Researcher: The target is a FeS cluster biogenesis domain-containing protein from Cytobacillus.

Target sequence: MSVMFTFTSEAIEAIQSFQKDETTPSYVRYRIANVCCNQMQYDLAMTASAMPQEKIINFNGVDVLYHPADLKYLEGTEIDYKDDGFFIRSPHPLVATF

Starting nanobody, numbered sequentially: QVQLQESGGGLVEAGGSLRLSCLGSGLISGIRTMGWFRQAPGKEREFVASIDRRLGYKNYADSVKGRFTISRDNAKNTVYLQMSSLKPEDTAVYYCAGFDEDDDPVWGQGTQVTVSS

Structure prediction before any mutation:
């Protein structure tokens, strides 16, 4: 696959800092969540375990989980960390059926 | 095992502000994400905002972006919803929710927010 999602160095450093404060190893799960009424949004969370169908990408020692079914929405996005928060830059808005 | 208790609801004039709190107790370490949903009479419960407990990644419904702010204080096991520029259509029962790693929810009892014109 030539095009995937990326994390900035600031995002990776922030995640590594949060991982140092935890007692157990953890993954970052990057996914699409349905909010309501056919709206979709990105979700970024830490989790202790991978599900069998998830794939892993390592970014400088940070293991990121994603589900292949989400990949069409995650491709080309960039996860950044600024102003004490994560945000996601997308090349196109998430498509929602209204 | 996990219990959530909302507070801070009430009656407020349009354009006003309220701050809701959700105190978590019990085995809160199993909760990955906390957030707020609301339900107006005769309508389905709808998502308002969520925050990941560890990373602090936040999500908002489009209808509240720019007006509501979610935050957390992990030392107190508390999540807050700061509501500003309130409108009559924000009138609803607001529920705190917590989701474990399997996205299984725990719900609070709800707190009424009423916005008068």
């Amino acid at each position: 696959m030539s095009v995937m999602f990326t994390f900035t160095s600031e995002a990776i450093e922030a995640i590594q800092s949060f991982q140092k404060d935890e007692t157990t190893p953890s993954y970052v799960r990057y996914r699409i969540a349905n909010v309501c009424c056919n709206q979709m949004q990105y979700d970024l969370a830490m989790t202790a375990s991978a599900m069998p169908q998830e794939k892993i990408i390592n970014f400088n020692g940070v293991d990121v989980l994603y589900h292949p079914a989400d990949l069409k929405y995650l491709e080309g996005t960039e996860i950044d960390y600024k102003d004490d928060g994560f945000f996601i830059r997308s090349p196109h808005p998430l498509v929602a059926t209204f | 095992q996990v219990q959530l208790q909302e507070s801070g609801g009430g009656l407020v004039e349009a354009g006003g502000s309220l701050r809701l709190s959700c105190l978590g107790s019990g085995l809160i370490s199993g909760i990955r994400t906390m957030g707020w949903f609301r339900q107006a009479p005769g309508k389905e419960r709808e998502f308002v905002a969520s925050i990941d407990r560890r990373l602090g990644y936040k999500n908002y419904a489009d209808s509240v972006k720019g007006r509501f702010t979610i935050s957390r204080d992990n030392a107190k096991n508390t999540v807050y919803l700061q509501m500003s520029s309130l409108k009559p259509e924000d009138t609803a029962v607001y529920y705190c929710a917590g989701f474990d790693e399997d996205d299984d929810p725990v719900w609070g009892q709800g707190t009424q927010v009423t916005v008068s014109s």

Modeller: All structures here, and all verdicts on whether binding strengthens, weakens or holds, are computed rather than measured.

Researcher: The first candidate has D52W and N59H in the binder's CDR2. D52 rests on target A45, while N59 touches target Q41 and hydrogen-bonds to the backbone of Y42. What happens?

Modeller: It ranks far below the starting design, which remains the parent. No reliable pose emerges. The larger rings may crowd the target's strand, but either mutation could be responsible.

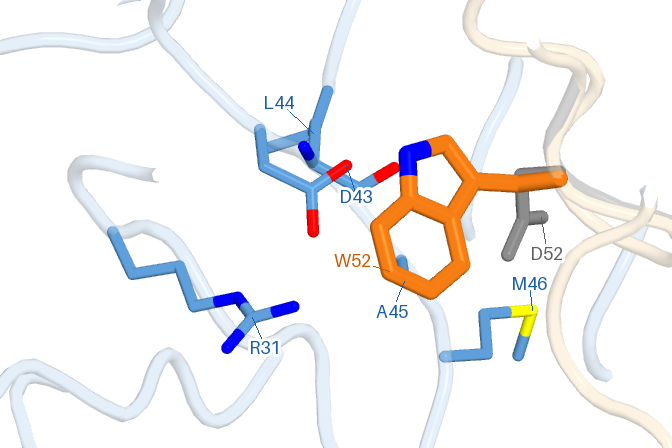
D52W overlaid on the parent's pose near target D43 and A45, with the old side chain gray, the new one orange and target residues blue. Throughout, dashed lines are the polar contacts of just the one model drawn; the text goes by what most predictions agree on, which may be fewer bonds.

Researcher: What about R54N with Y57F? Binder R54 forms a salt bridge with target E22 and touches M46, and binder Y57 lies against target D43, L44, F86 and I88.

Modeller: Predicted affinity is about the same, so the parent stays. N54 keeps target M46, and F57 keeps the tyrosine's contacts and adds Y42. Neither the salt bridge nor the hydroxyl seems essential.

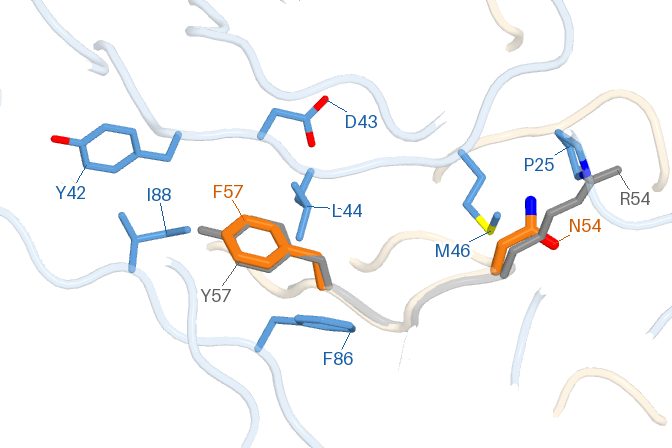
Y57F and R54N with target Y42, L44, M46, F86 and I88.

Researcher: Suppose R54N comes with N59T, replacing the asparagine that bonds to target Y42.

Modeller: That is predicted to destabilize the complex greatly, and the pose becomes uncertain. Since R54N was tolerated before, suspicion falls on threonine, which may be too short to reach the target's backbone.

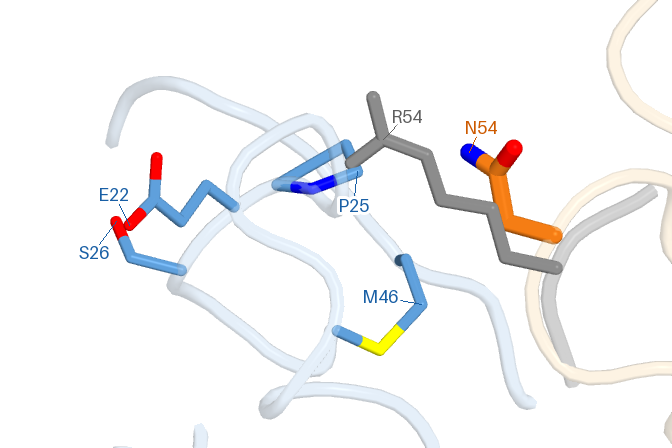
R54N near target E22, P25 and M46.

Researcher: And R32N with Y57E? In CDR1, R32 pairs with target D43 and touches A45, but sits near the like charge of target R31. Y57 covers the patch around target L44 and F86.

Modeller: Predicted affinity falls sharply, with no dependable pose. Glutamate probably suits that greasy patch poorly, especially beside the target's acidic D43, though its effect isn't isolated.

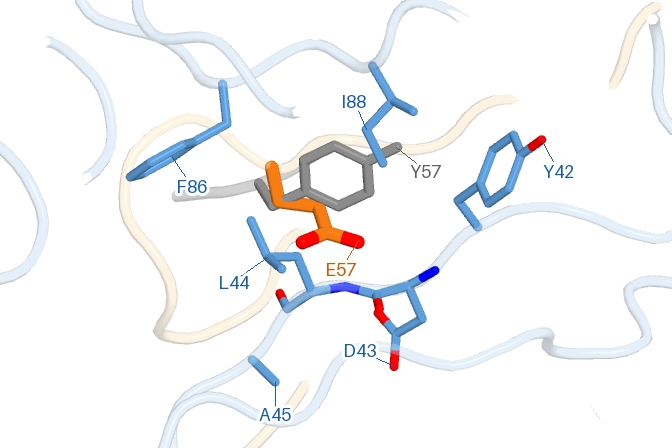
Y57E overlaid on the parent's pose among target D43, L44, F86 and I88.

Researcher: R54K and D103E both preserve charge. Binder R54 pairs with target E22, and D103, in CDR3, with target R31. How do they fare?

Modeller: The candidate ranks lower and cannot be placed with confidence. Salt bridges depend on reach as well as charge, but no contacts show what goes wrong here.

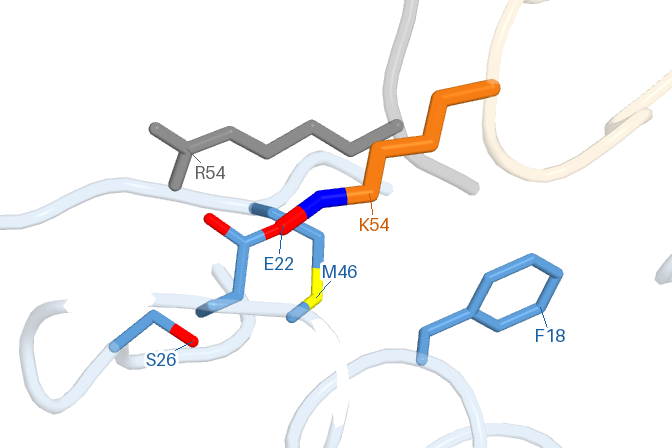
R54K near target E22 and M46.

Researcher: What if R54K accompanies D52Y, at the position resting on target A45?

Modeller: Predicted affinity is much lower, again without a trustworthy pose. Both candidates with a large ring at binder position 52 do badly, which suggests limited room, although each carries another mutation.

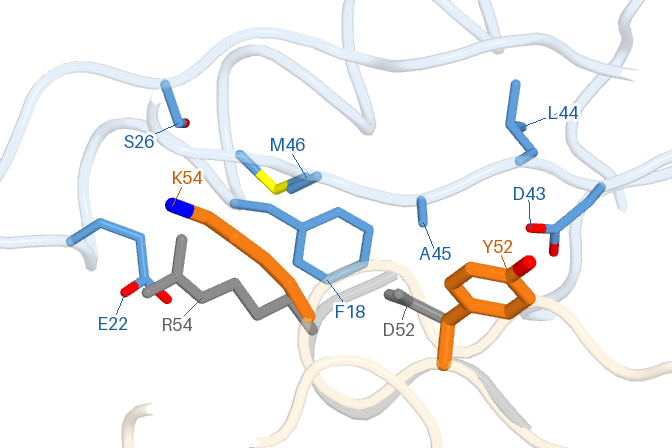
D52Y and R54K overlaid on the parent's pose near target E22, A45 and M46.

Researcher: Take Y57M with D103L, replacing the ring on target L44, F86 and I88 and the acid paired with target R31.

Modeller: This is predicted to boost binding, and it becomes the parent. In a shifted pose, M57 keeps those hydrophobic contacts and L103 meets target N34 and V35. Binder S50 gains a hydrogen bond to target Q41, and binder G56 a backbone bond to target F86. Nonpolar packing may outweigh the lost salt bridge, but the mutations share the credit.

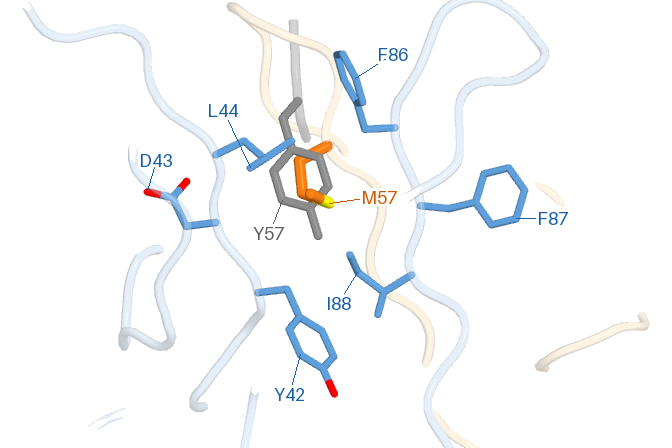
Y57M against target L44, F86 and I88.

Researcher: On that parent, what do R32N and R54I do? R32 still pairs with target D43 near R31, while R54 now only grazes target F18, D43 and A45.

Modeller: Predicted affinity rises, and both are carried forward. N32 only brushes target R31, and I54 settles against target P25 and M46. The pose shifts, giving up the backbone bonds to target F86, while binder E101 gains a salt bridge to target R29 and a backbone bond to R31. Less charge repulsion and better hydrophobic packing could both contribute.

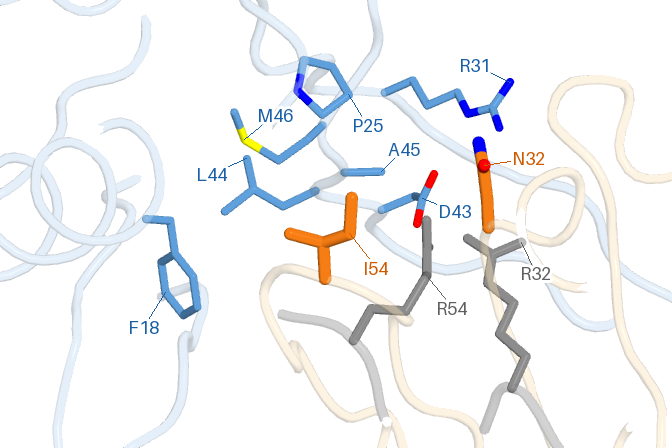
R54I and R32N with target P25, R31, D43 and M46.

Researcher: In CDR3, F99 sits on target V35 and C36, and D102 is in faint contact with target M51. What of F99Y with D102T?

Modeller: The pair is predicted to diminish binding. Y99 keeps target V35 but loses C36, T102 makes no lasting contact, and binder S50 and N59 both lose contacts with target Q41. The added hydroxyl may fit this nonpolar spot poorly.

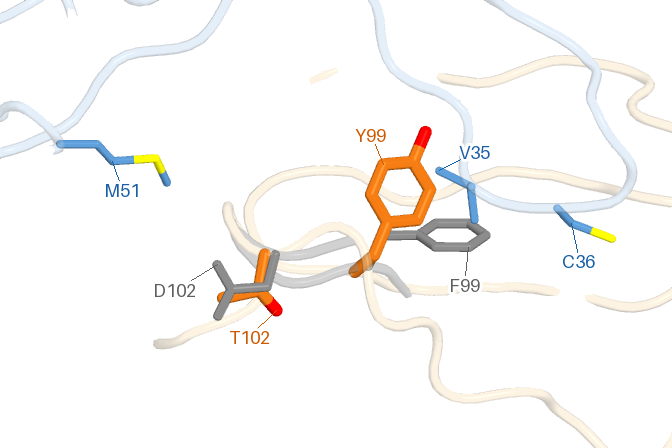
F99Y and D102T with target V35, C36 and M51.

Researcher: Consider F99D with L103S. F99 covers target V35 and C36, and L103 now lies on target R31 and A33.

Modeller: It ranks far lower. D99 retains only target C36, and S103 comes away from the target. The pose shifts, breaking binder I54's contact with target M46 and binder E101's salt bridge. Small polar side chains probably cannot replace the lost hydrophobic surface.

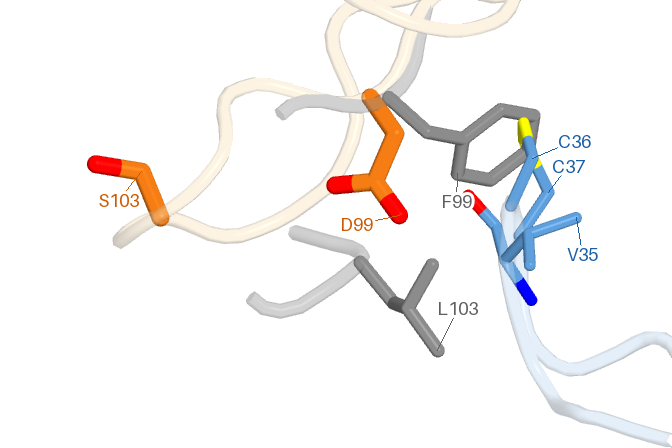
F99D and L103S near target V35 and C36, with the parent overlaid on the new pose.

Researcher: How about S50R and L103E? S50, in CDR2, hydrogen-bonds to target Q41, and L103 rests on target R31 and A33.

Modeller: Predicted affinity drops steeply. R50 keeps the bond and also reaches target V35 and the Y42 backbone, but E103 finds no stable partner, even with the target's R31 available. The pose slips much as in the previous candidate, so losing leucine may be the common cause.

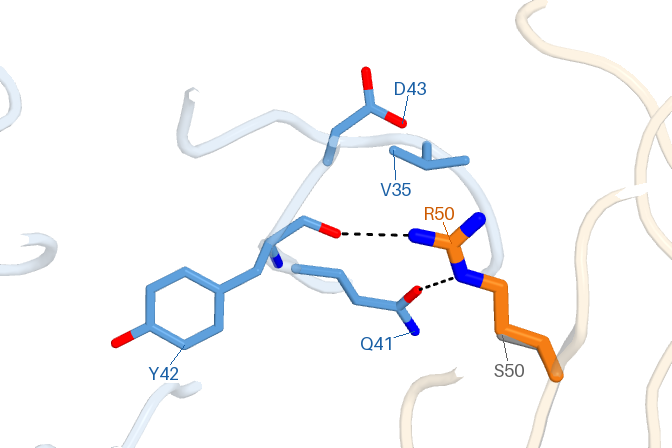
S50R near target V35, Q41 and Y42, with the parent overlaid on the new pose.

Researcher: And D102N with L103F, changing the residue grazing target M51 and the one on target R31 and A33?

Modeller: Predicted binding is essentially unchanged, and the parent is kept. N102 still grazes M51, while F103 holds the leucine's contacts and adds target V35 and D43. Binder N59 loses its bond to target Y42, perhaps offsetting that. Position 103 apparently accepts a larger hydrophobic group.

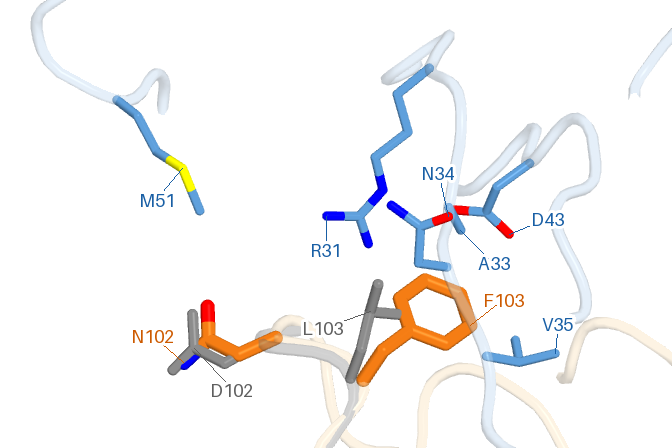
L103F and D102N with target R31, A33, V35, D43 and M51.

Researcher: What follows from L55Y with N59K? In CDR2, L55 nestles among target F18, L44, A45, M46 and F86, while N59 holds target Q41 and the Y42 backbone.

Modeller: They are predicted to destabilize the complex severely, and the binder docks differently. Y55 moves to target T24, P25 and M46, while K59 pairs with target D43 and reaches L44 and F98. Tyrosine may be too large for the leucine's pocket, or lysine may draw the loop elsewhere.

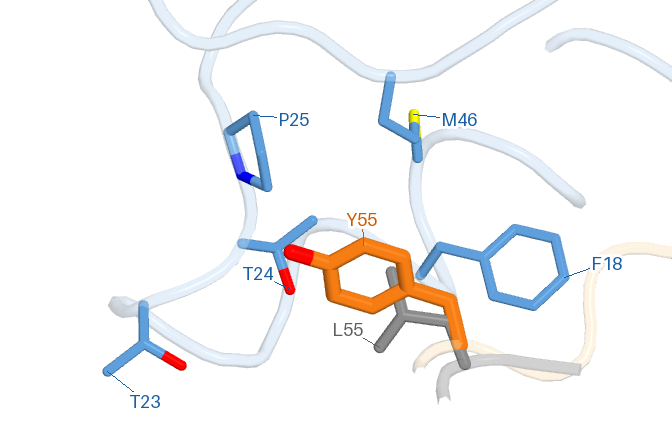
L55Y near target T24, P25 and M46, with the parent overlaid on the new pose.

Researcher: F99L and L103I keep both positions hydrophobic, over target V35 and C36 and over target R31 and A33, respectively. What is the verdict?

Modeller: Predicted affinity is far lower. L99 keeps both contacts, but I103 no longer holds the target, and the pose shifts. Shape seems to matter: isoleucine branches next to the backbone, unlike leucine or phenylalanine. F99L may also contribute.

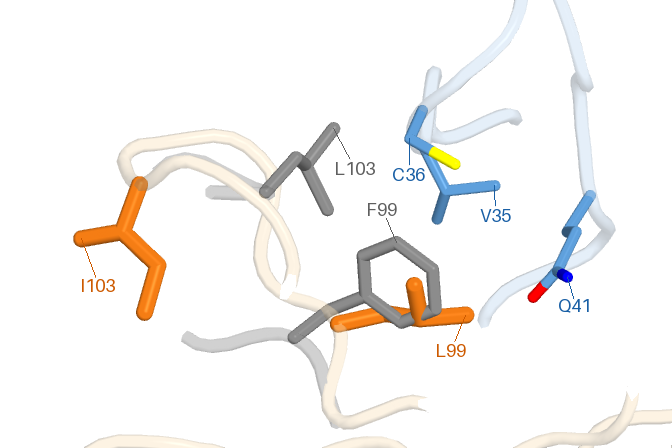
F99L and L103I near target V35 and C36, with the parent overlaid on the new pose.

Researcher: What about N32R with I54V? N32 lightly touches target R31, and I54 sits on target P25 and M46.

Modeller: The candidate ranks much lower. R32 regains its salt bridge with target D43, but also its closeness to target R31, and V54 merely skims target F18. The pose shifts and binder E101 loses its bonds to target R29 and R31. This plausibly undoes the earlier gain at these positions.

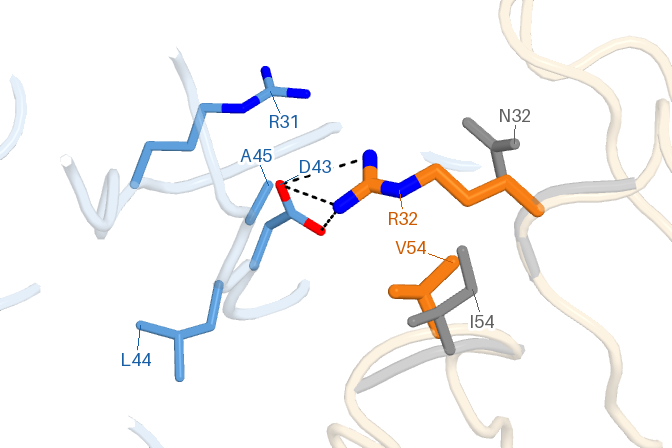
N32R and I54V near target R31, D43 and A45, with the parent overlaid on the new pose.

Researcher: Now L55E with D100E. L55 fills the pocket around target F18, L44 and F86, and D100, in CDR3, hardly touches target R31.

Modeller: This is predicted to diminish binding drastically, leaving no convincing pose. Burying a charge in a hydrophobic pocket is costly, so L55E is the likelier cause.

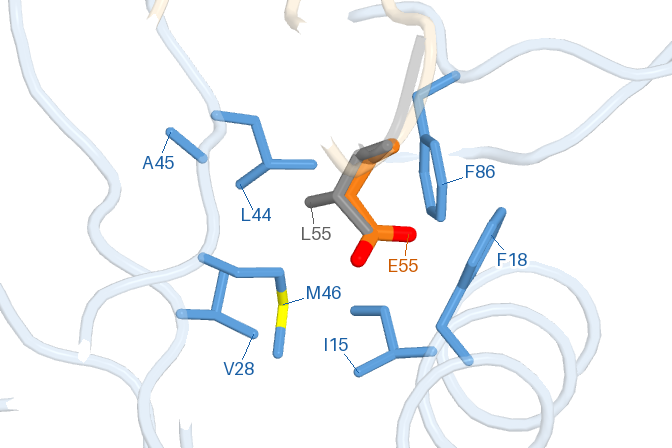
L55E overlaid on the parent's pose among target F18, L44, M46 and F86.

Researcher: And G30I with D102Y? G30, in CDR1, has no persistent target contact, and D102 just brushes target M51.

Modeller: The pair is predicted to stabilize the complex, making this the new parent. Y102 packs against M51, a natural partner for an aromatic ring. I30 still makes no lasting contact, so tyrosine is the more obvious explanation, though an effect on CDR1's shape is possible.

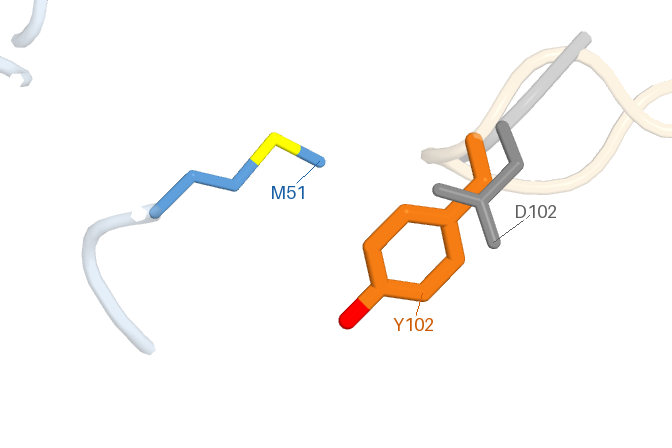
D102Y beside target M51.

Researcher: What do F99M and D100E do, replacing the ring on target V35 and C36 and the acid at the edge of target R31?

Modeller: Predicted affinity falls a long way, and no pose is well supported. Flexible methionine may not substitute for a flat ring, but D100E appears in both this and another poor candidate, so it cannot be cleared.

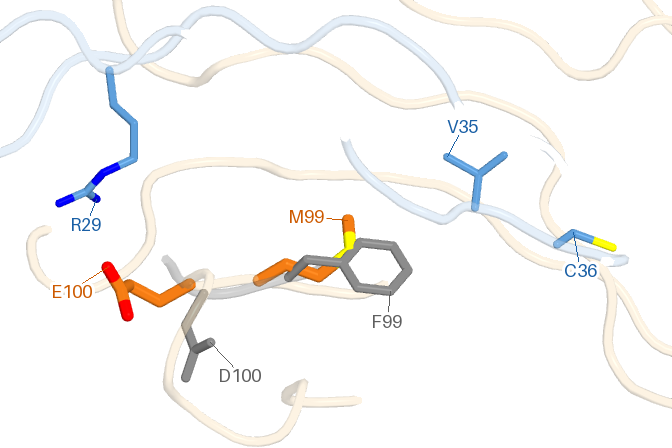
F99M and D100E with target R29, V35 and C36.

Researcher: How about E101N with L103I? In CDR3, E101 pairs with target R29, hydrogen-bonds to R31 and T47, and touches M51. L103 lies on target R31 and A33.

Modeller: It ranks far lower, and its placement is unreliable. Asparagine cannot form the salt bridge, and isoleucine at 103 is already suspect, so either could explain it.

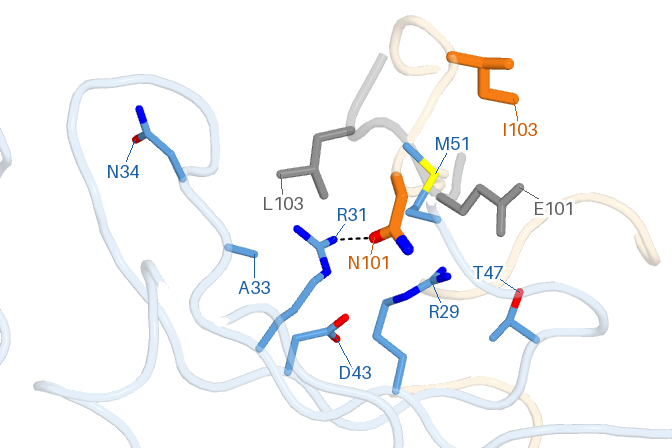
E101N and L103I with target R29, R31, A33, T47 and M51.

Researcher: Which design is best overall?

Modeller: The one carrying G30I, R32N, R54I, Y57M, D102Y and D103L. It ranks far above the start, with a confidently predicted interface.

Final sequence: QVQLQESGGGLVEAGGSLRLSCLGSGLISIINTMGWFRQAPGKEREFVASIDRILGMKNYADSVKGRFTISRDNAKNTVYLQMSSLKPEDTAVYYCAGFDEYLDPVWGQGTQVTVSS

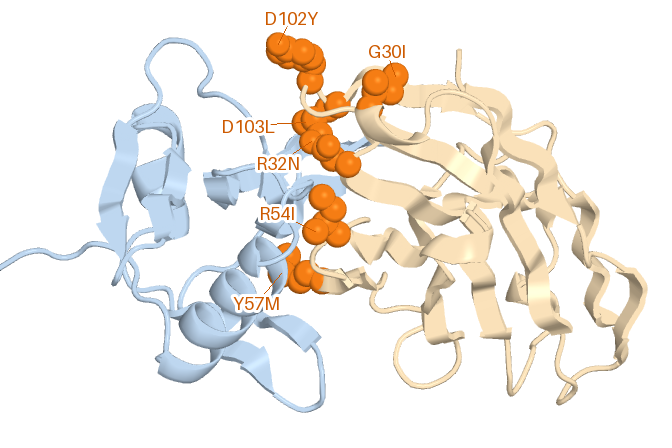
The final complex, with the target pale blue, the binder pale orange and side chains that differ from the start as orange spheres.

Researcher: What does this target want from a binder?

Modeller: The predictions favor well-fitted hydrophobic side chains along its strands. In CDR2, that means L55 in the pocket at target F18, L44 and F86, M57 on target L44, F86 and I88, and I54 on target P25 and M46. In CDR3, they favor F99 on target V35 and C36, Y102 on target M51, and leucine or phenylalanine at 103 on target R31 and A33. Framework residues F37, R45, F47 and W107 add packing around target C36, C37 and Q39.

The favored polar anchors are binder S50 to target Q41, binder N59 to the target's Y42 backbone, and binder E101 to target R29, with neutral N32 beside target R31.

The predictions disfavor large rings at binder position 52, acids at 55, 57 or 99, polar residues or isoleucine at 103, and a return to arginine at 32. Because the mutations all come in pairs, these preferences at single positions remain inferences.